Side-chain swaps in an antibody Fv against a HicA family toxin

Our target is a type II toxin-antitoxin system HicA family toxin from Bacillota.

Target sequence: MTPKAMVRLLENNGFFIVDQRGSHCKLKNPFTGRQTIVPMQNRDLACGTERVILKQAGIKQVKEKGKTLC

Starting Fv, with VH and VL each numbered sequentially: VH: QVQLQQPGAELVKPGASVRLSCKASGYTFTSKVMYWVRQRPGQGLQSIGGIMVLTEEKNFNERFKTKATLTVDKSSSIAYLQLNSLTSEDSAVYYCTRLVISSDSLWLDYWGQGTLVTVSA VL: DIQMTQTTSSLSASLGDRVTISCRASQDISNKINWYQQKPDGTVKLLIYYASKLQSGVSSRFSGSGSGTDYSLTIKNLEQEDIATYFCQQDKTVNLTFGGGTKLEIK

The structures and binding changes we follow are all computed predictions, not laboratory measurements.

1. We swap VH Met52 to Ile and VL Val94 to Leu, and predicted binding is improved. Both old side chains rest on target Phe31. Ile52, in CDR-H2, now also reaches target Gly14, Phe16 and Pro30, while Leu94, in CDR-L3, adds target Thr32. The Fv shifts, bringing VH Val33 onto target Phe16 and breaking the salt bridge between VH Glu57 and target Arg34. Broader nonpolar packing may outweigh that loss, though we cannot credit either swap alone. This becomes the parent, the design we build on.

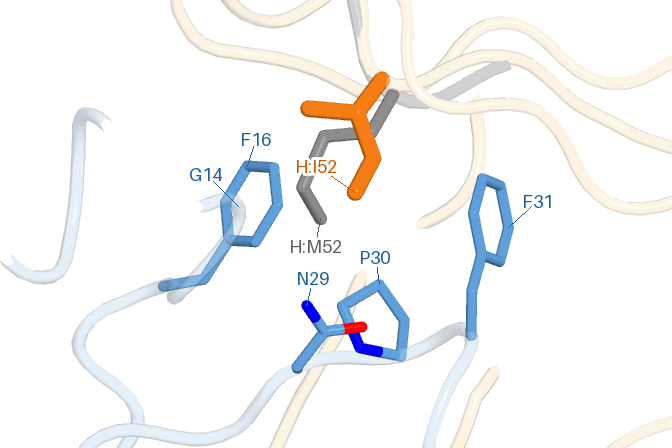
VH Met52 to Ile near target Phe16, Pro30 and Phe31, with the old binder overlaid on the new pose, the old side chain gray, the new one orange and target residues blue. The close-ups each come from a single predicted structure, whose polar contacts are dashed; the description keeps to bonds found in a majority of the models.

2. Next come VH Thr28 to Asp and VH Val33 to Ile, both in CDR-H1. The design scores below the parent. Position 28 has no consistent contact either way. Val33 lies against target Phe16 and Phe31, but Ile33 meets target Asn12 instead. As the Fv moves, VH Ile52 loses target Phe16 and Pro30, and a new backbone hydrogen bond between VH Ser31 and target Asn12 apparently fails to compensate.

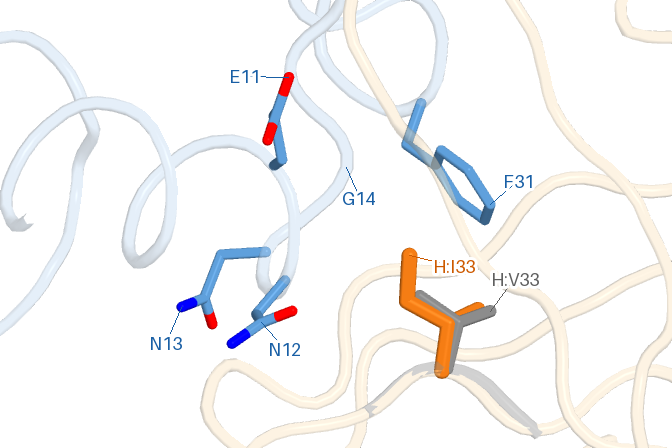
VH Val33 to Ile near target Asn12 and Phe31, with the old binder overlaid on the new pose.

3. Swapping VH Ser103 to Ala in CDR-H3 gives a large predicted loss. The serine sits against target Val18, and the variant has no reliable bound structure. Removing a hydroxyl beside a nonpolar residue looks harmless, so this contact does not explain the result.

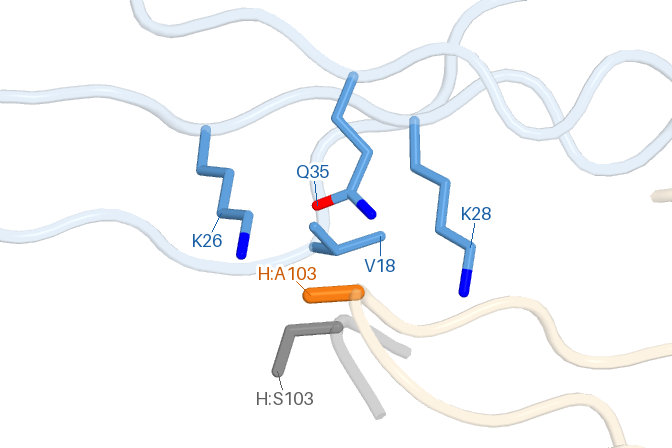
VH Ser103 to Ala, placed on the parent's pose near target Val18, Lys26 and Lys28.

4. With VH Val33 to Phe and VH Ile52 back to Met, the design scores far below the parent. Both parent residues meet target Phe16 and Phe31, while the variant cannot be placed with confidence. The starting design accommodates Met52, so crowding by the new ring is a reasonable suspicion, but the swaps are not separated.

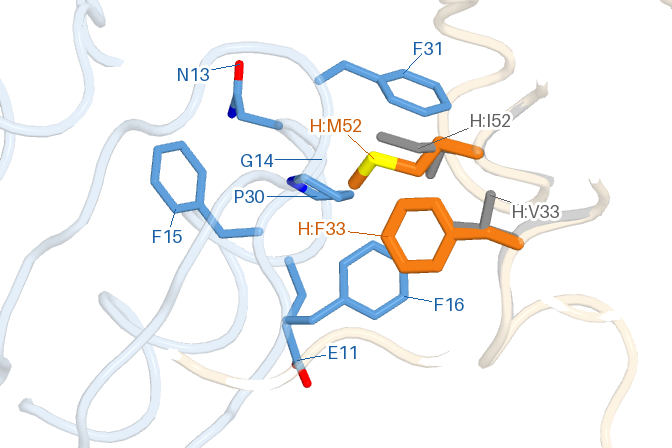
VH Val33 to Phe and Ile52 to Met, placed on the parent's pose near target Phe16, Pro30 and Phe31.

5. VH Asn59 to Phe, in CDR-H2, is expected to hurt badly. Asn59 lies against target Phe31, where we might imagine two rings pairing well. Yet no dependable binding arrangement emerges, perhaps because there is too little room for another ring.

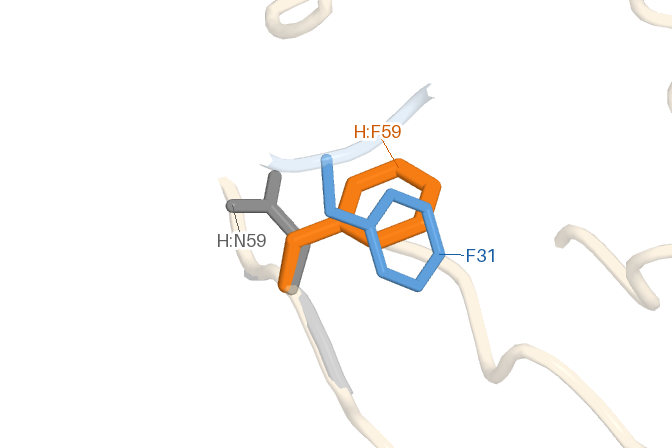
VH Asn59 to Phe, placed on the parent's pose beside target Phe31.

6. We trim VH Ile51 to Val, and predicted binding is essentially unchanged. Either residue only grazes target Phe31, so the missing methyl group probably does little at the interface. We keep Ile51.

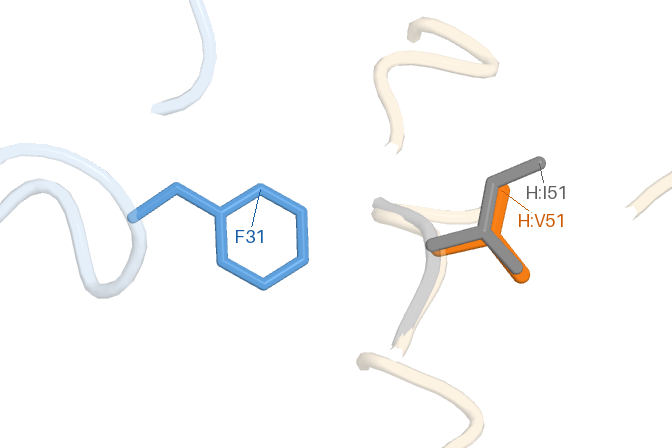
VH Ile51 to Val, shown with target Phe31.

7. VH Asn59 to Tyr brings a large predicted loss. The asparagine's contact with target Phe31 gives way to an uncertain placement of the Fv. Tyrosine offers a polar hydroxyl, but shares phenylalanine's bulk, which may be the problem.

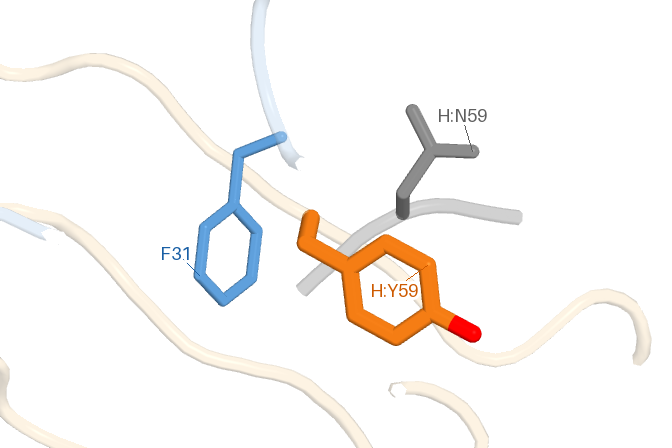
VH Asn59 to Tyr beside target Phe31.

8. Pairing VH Thr55 to Ser with VH Ser102 to Tyr sharply reduces predicted binding. Thr55 rests on target Asn12, whereas Ser55 only brushes target Asn13, Gly58 and Ile59. Ser102 has a backbone hydrogen bond with target Lys28, whereas Tyr102 holds no stable contact. The Fv also shifts, taking VH Val33 and Ile52 off target Phe16. That lost packing plausibly contributes, whichever swap causes it.

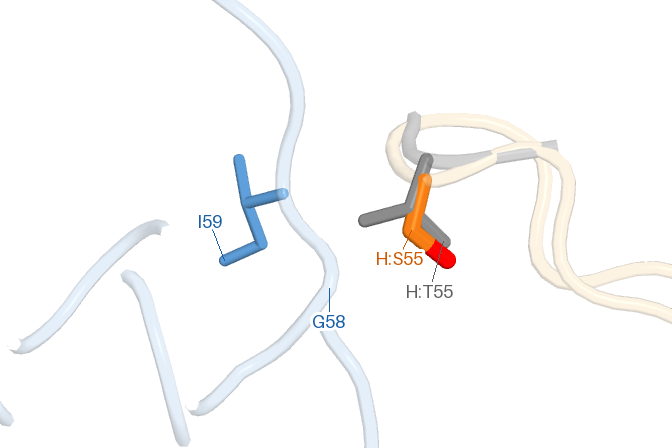
VH Thr55 to Ser near target Gly58 and Ile59, with the old binder overlaid on the new pose.

9. Now VH Asn59 to Met, which scores far below the parent. A flexible, nonpolar chain might seem suited to target Phe31, but the modelled complex is again unreliable. Phe, Tyr and Met are all larger and more hydrophobic than Asn, suggesting that this position prefers something compact and polar.

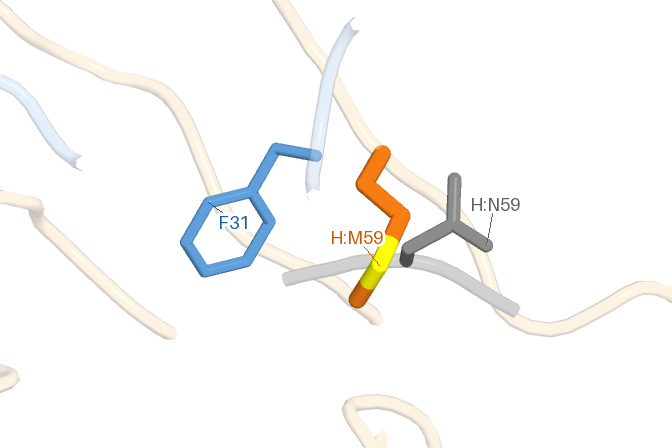
VH Asn59 to Met beside target Phe31.

10. Shortening VH Ile101 to Val in CDR-H3 gives a predicted gain. Isoleucine contacts target Phe16, Val18, Lys28 and Pro30, and valine keeps all but Val18. No new contact explains the gain, though the smaller branched side chain may sit more comfortably against Phe16 and Pro30. This is our new parent.

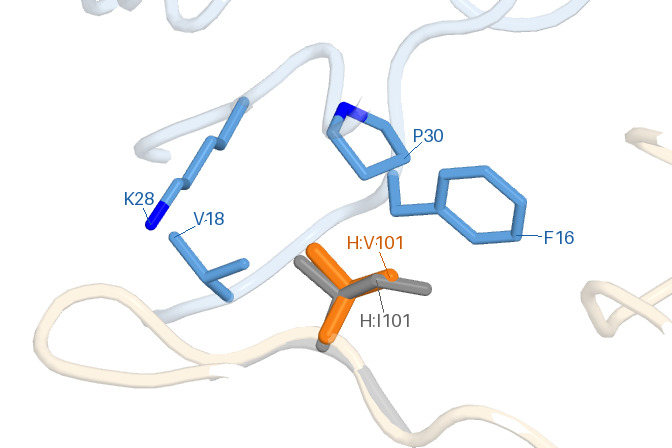
VH Ile101 to Val among target Phe16, Val18, Lys28 and Pro30.

11. VH Thr55 to Asn, in CDR-H2, is expected to help. In this parent, threonine presses against target Asn12 and Asn13; asparagine only skims those residues and Gly14. Elsewhere, VH Glu57 gains a hydrogen bond to target Asn29, while VH Val101 and Ser103 lose target Lys28 and Lys26, respectively. The benefit may therefore be indirect, through the way the loop settles. We carry Asn55 forward.

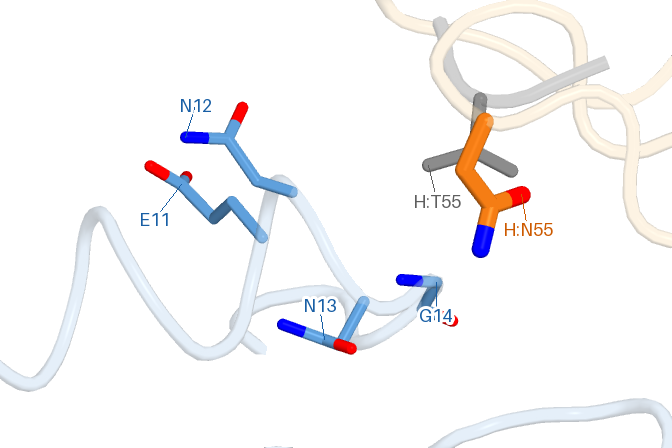
VH Thr55 to Asn near target Asn12, Asn13 and Gly14.

12. We combine VH Val101 to Met with VH Ser102 to Tyr, and the design scores about level with the parent. Met101 keeps target Phe16 and Pro30 and adds Val18 and Lys28. Tyr102 leans on target Val18, which serine only brushes, and VH Ser103 trades its packing there for a hydrogen bond between backbones. The extra contact brings no net advantage, so the parent stays.

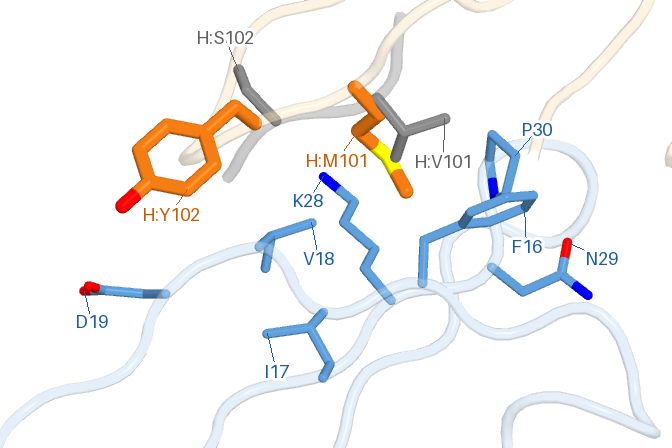
VH Val101 to Met and Ser102 to Tyr near target Phe16, Val18, Lys28 and Pro30.

13. VH Gly50 to Ser together with VH Leu106 to Ile produces a large predicted loss. Gly50 makes only glancing contact with target Phe31, as Leu106 does with target Pro30, and the variant's placement is uncertain. An added side chain or altered branching could disturb the loops, but such light contacts do not reveal the cause.

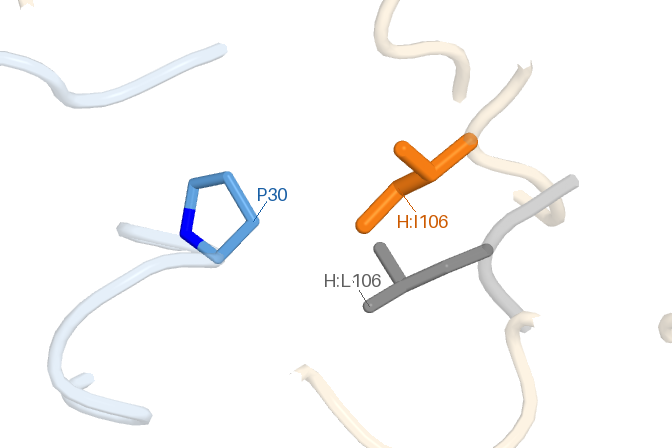
VH Leu106 to Ile beside target Pro30.

14. When we swap VH Ser31 to Val in CDR-H1, predicted binding is greatly reduced. Serine just reaches target Phe16, and valine yields no trustworthy complex. A small polar residue may suit this rim position better, although the contact alone cannot account for so large a drop.

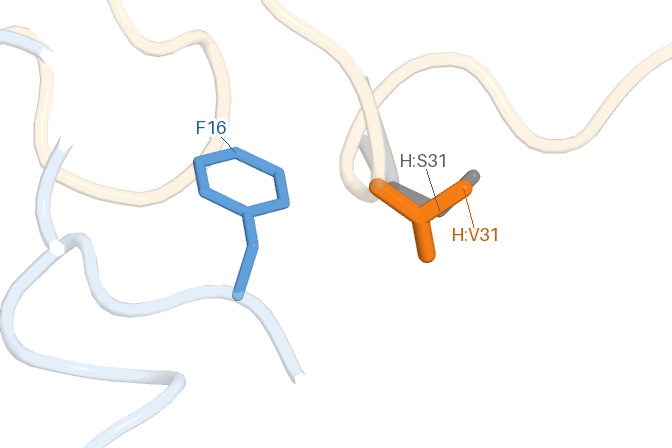
VH Ser31 to Val, placed on the parent's pose near target Phe16.

15. VL Leu94 to Met leaves predicted binding about the same. Both side chains lie against target Phe31, and their similar size and nonpolar character probably let either cover the ring. Leu94 stays.

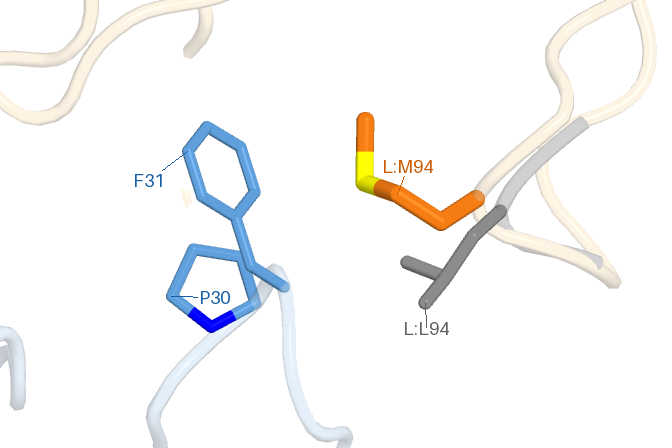
VL Leu94 to Met near target Pro30 and Phe31.

16. VH Lys32 to Thr is expected to make little difference. Each only grazes target Phe16, which suggests that lysine's length and charge matter little at this CDR-H1 position. We keep the parent.

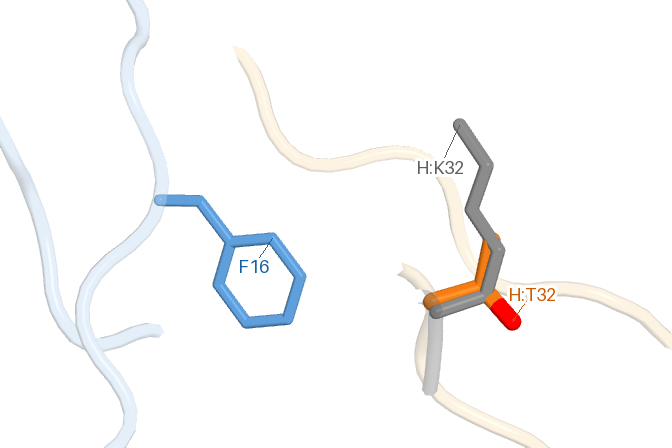
VH Lys32 to Thr, shown with target Phe16.

17. The design with VH Ile52 to Ser and VH Asn59 to Asp scores below the parent. Ser52 retains target Phe16 and Phe31 but gives up Gly14 and Pro30. Asp59, close to asparagine in size, still meets target Phe31. Thinner nonpolar cover, a charge beside the ring, or both could be responsible.

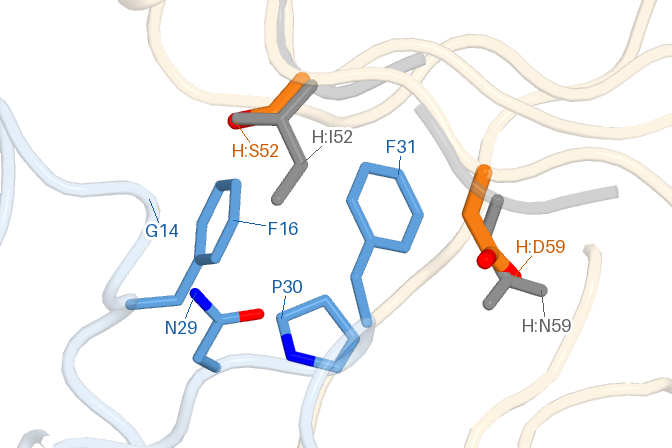
VH Ile52 to Ser and Asn59 to Asp near target Gly14, Phe16, Pro30 and Phe31.

18. Swapping VH Ser31 to Phe and VH Val33 to Leu gives a large predicted loss. The new ring makes only marginal contact with target Phe16, like the serine, and Leu33 retains target Phe16 and Phe31. However, the Fv repositions, with VL Leu94 gaining target Pro30 and VH Ser103 leaving target Val18. Added bulk in CDR-H1 may force a poorer fit.

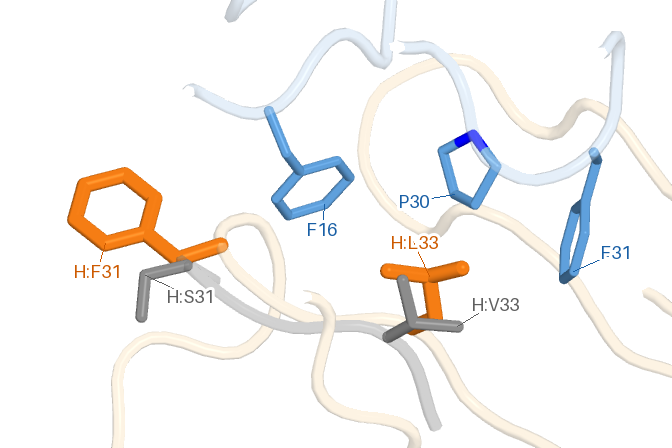
VH Ser31 to Phe and Val33 to Leu near target Phe16, Pro30 and Phe31.

Our best overall is design 11, carrying VH Met52 to Ile, Thr55 to Asn and Ile101 to Val, plus VL Val94 to Leu. It scores far above the start, and its interface is predicted with confidence.

Final sequence: VH: QVQLQQPGAELVKPGASVRLSCKASGYTFTSKVMYWVRQRPGQGLQSIGGIIVLNEEKNFNERFKTKATLTVDKSSSIAYLQLNSLTSEDSAVYYCTRLVVSSDSLWLDYWGQGTLVTVSA VL: DIQMTQTTSSLSASLGDRVTISCRASQDISNKINWYQQKPDGTVKLLIYYASKLQSGVSSRFSGSGSGTDYSLTIKNLEQEDIATYFCQQDKTLNLTFGGGTKLEIK

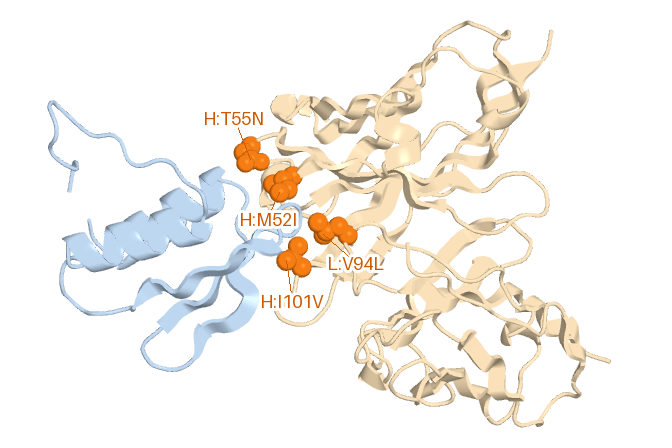
The final complex, with the target pale blue, the Fv pale orange and side chains that differ from the start as orange spheres.

So what does this target want? The predictions favor medium-sized aliphatic side chains around target Phe16, on a strand, and Pro30 and Phe31, in a loop. VH Val33 and Ile52 span both rings, VH Val101 covers Phe16 and Pro30, and Leu or Met at VL 94 covers Phe31. Around that core they favor polar residues: VH Asn59 against target Phe31, VH Ser103 against target Val18, and VH Glu57 hydrogen-bonded to target Asn29, with VH Asn55 only lightly engaged.

They argue against large hydrophobic residues at VH 59, Ala at VH 103 and Val at VH 31. Enlarging VH 33 or VH 50, or shrinking VH 52, also looks risky, though that evidence comes only from paired swaps. Overall, the predictions favor a close fit around the two target phenylalanines over added bulk.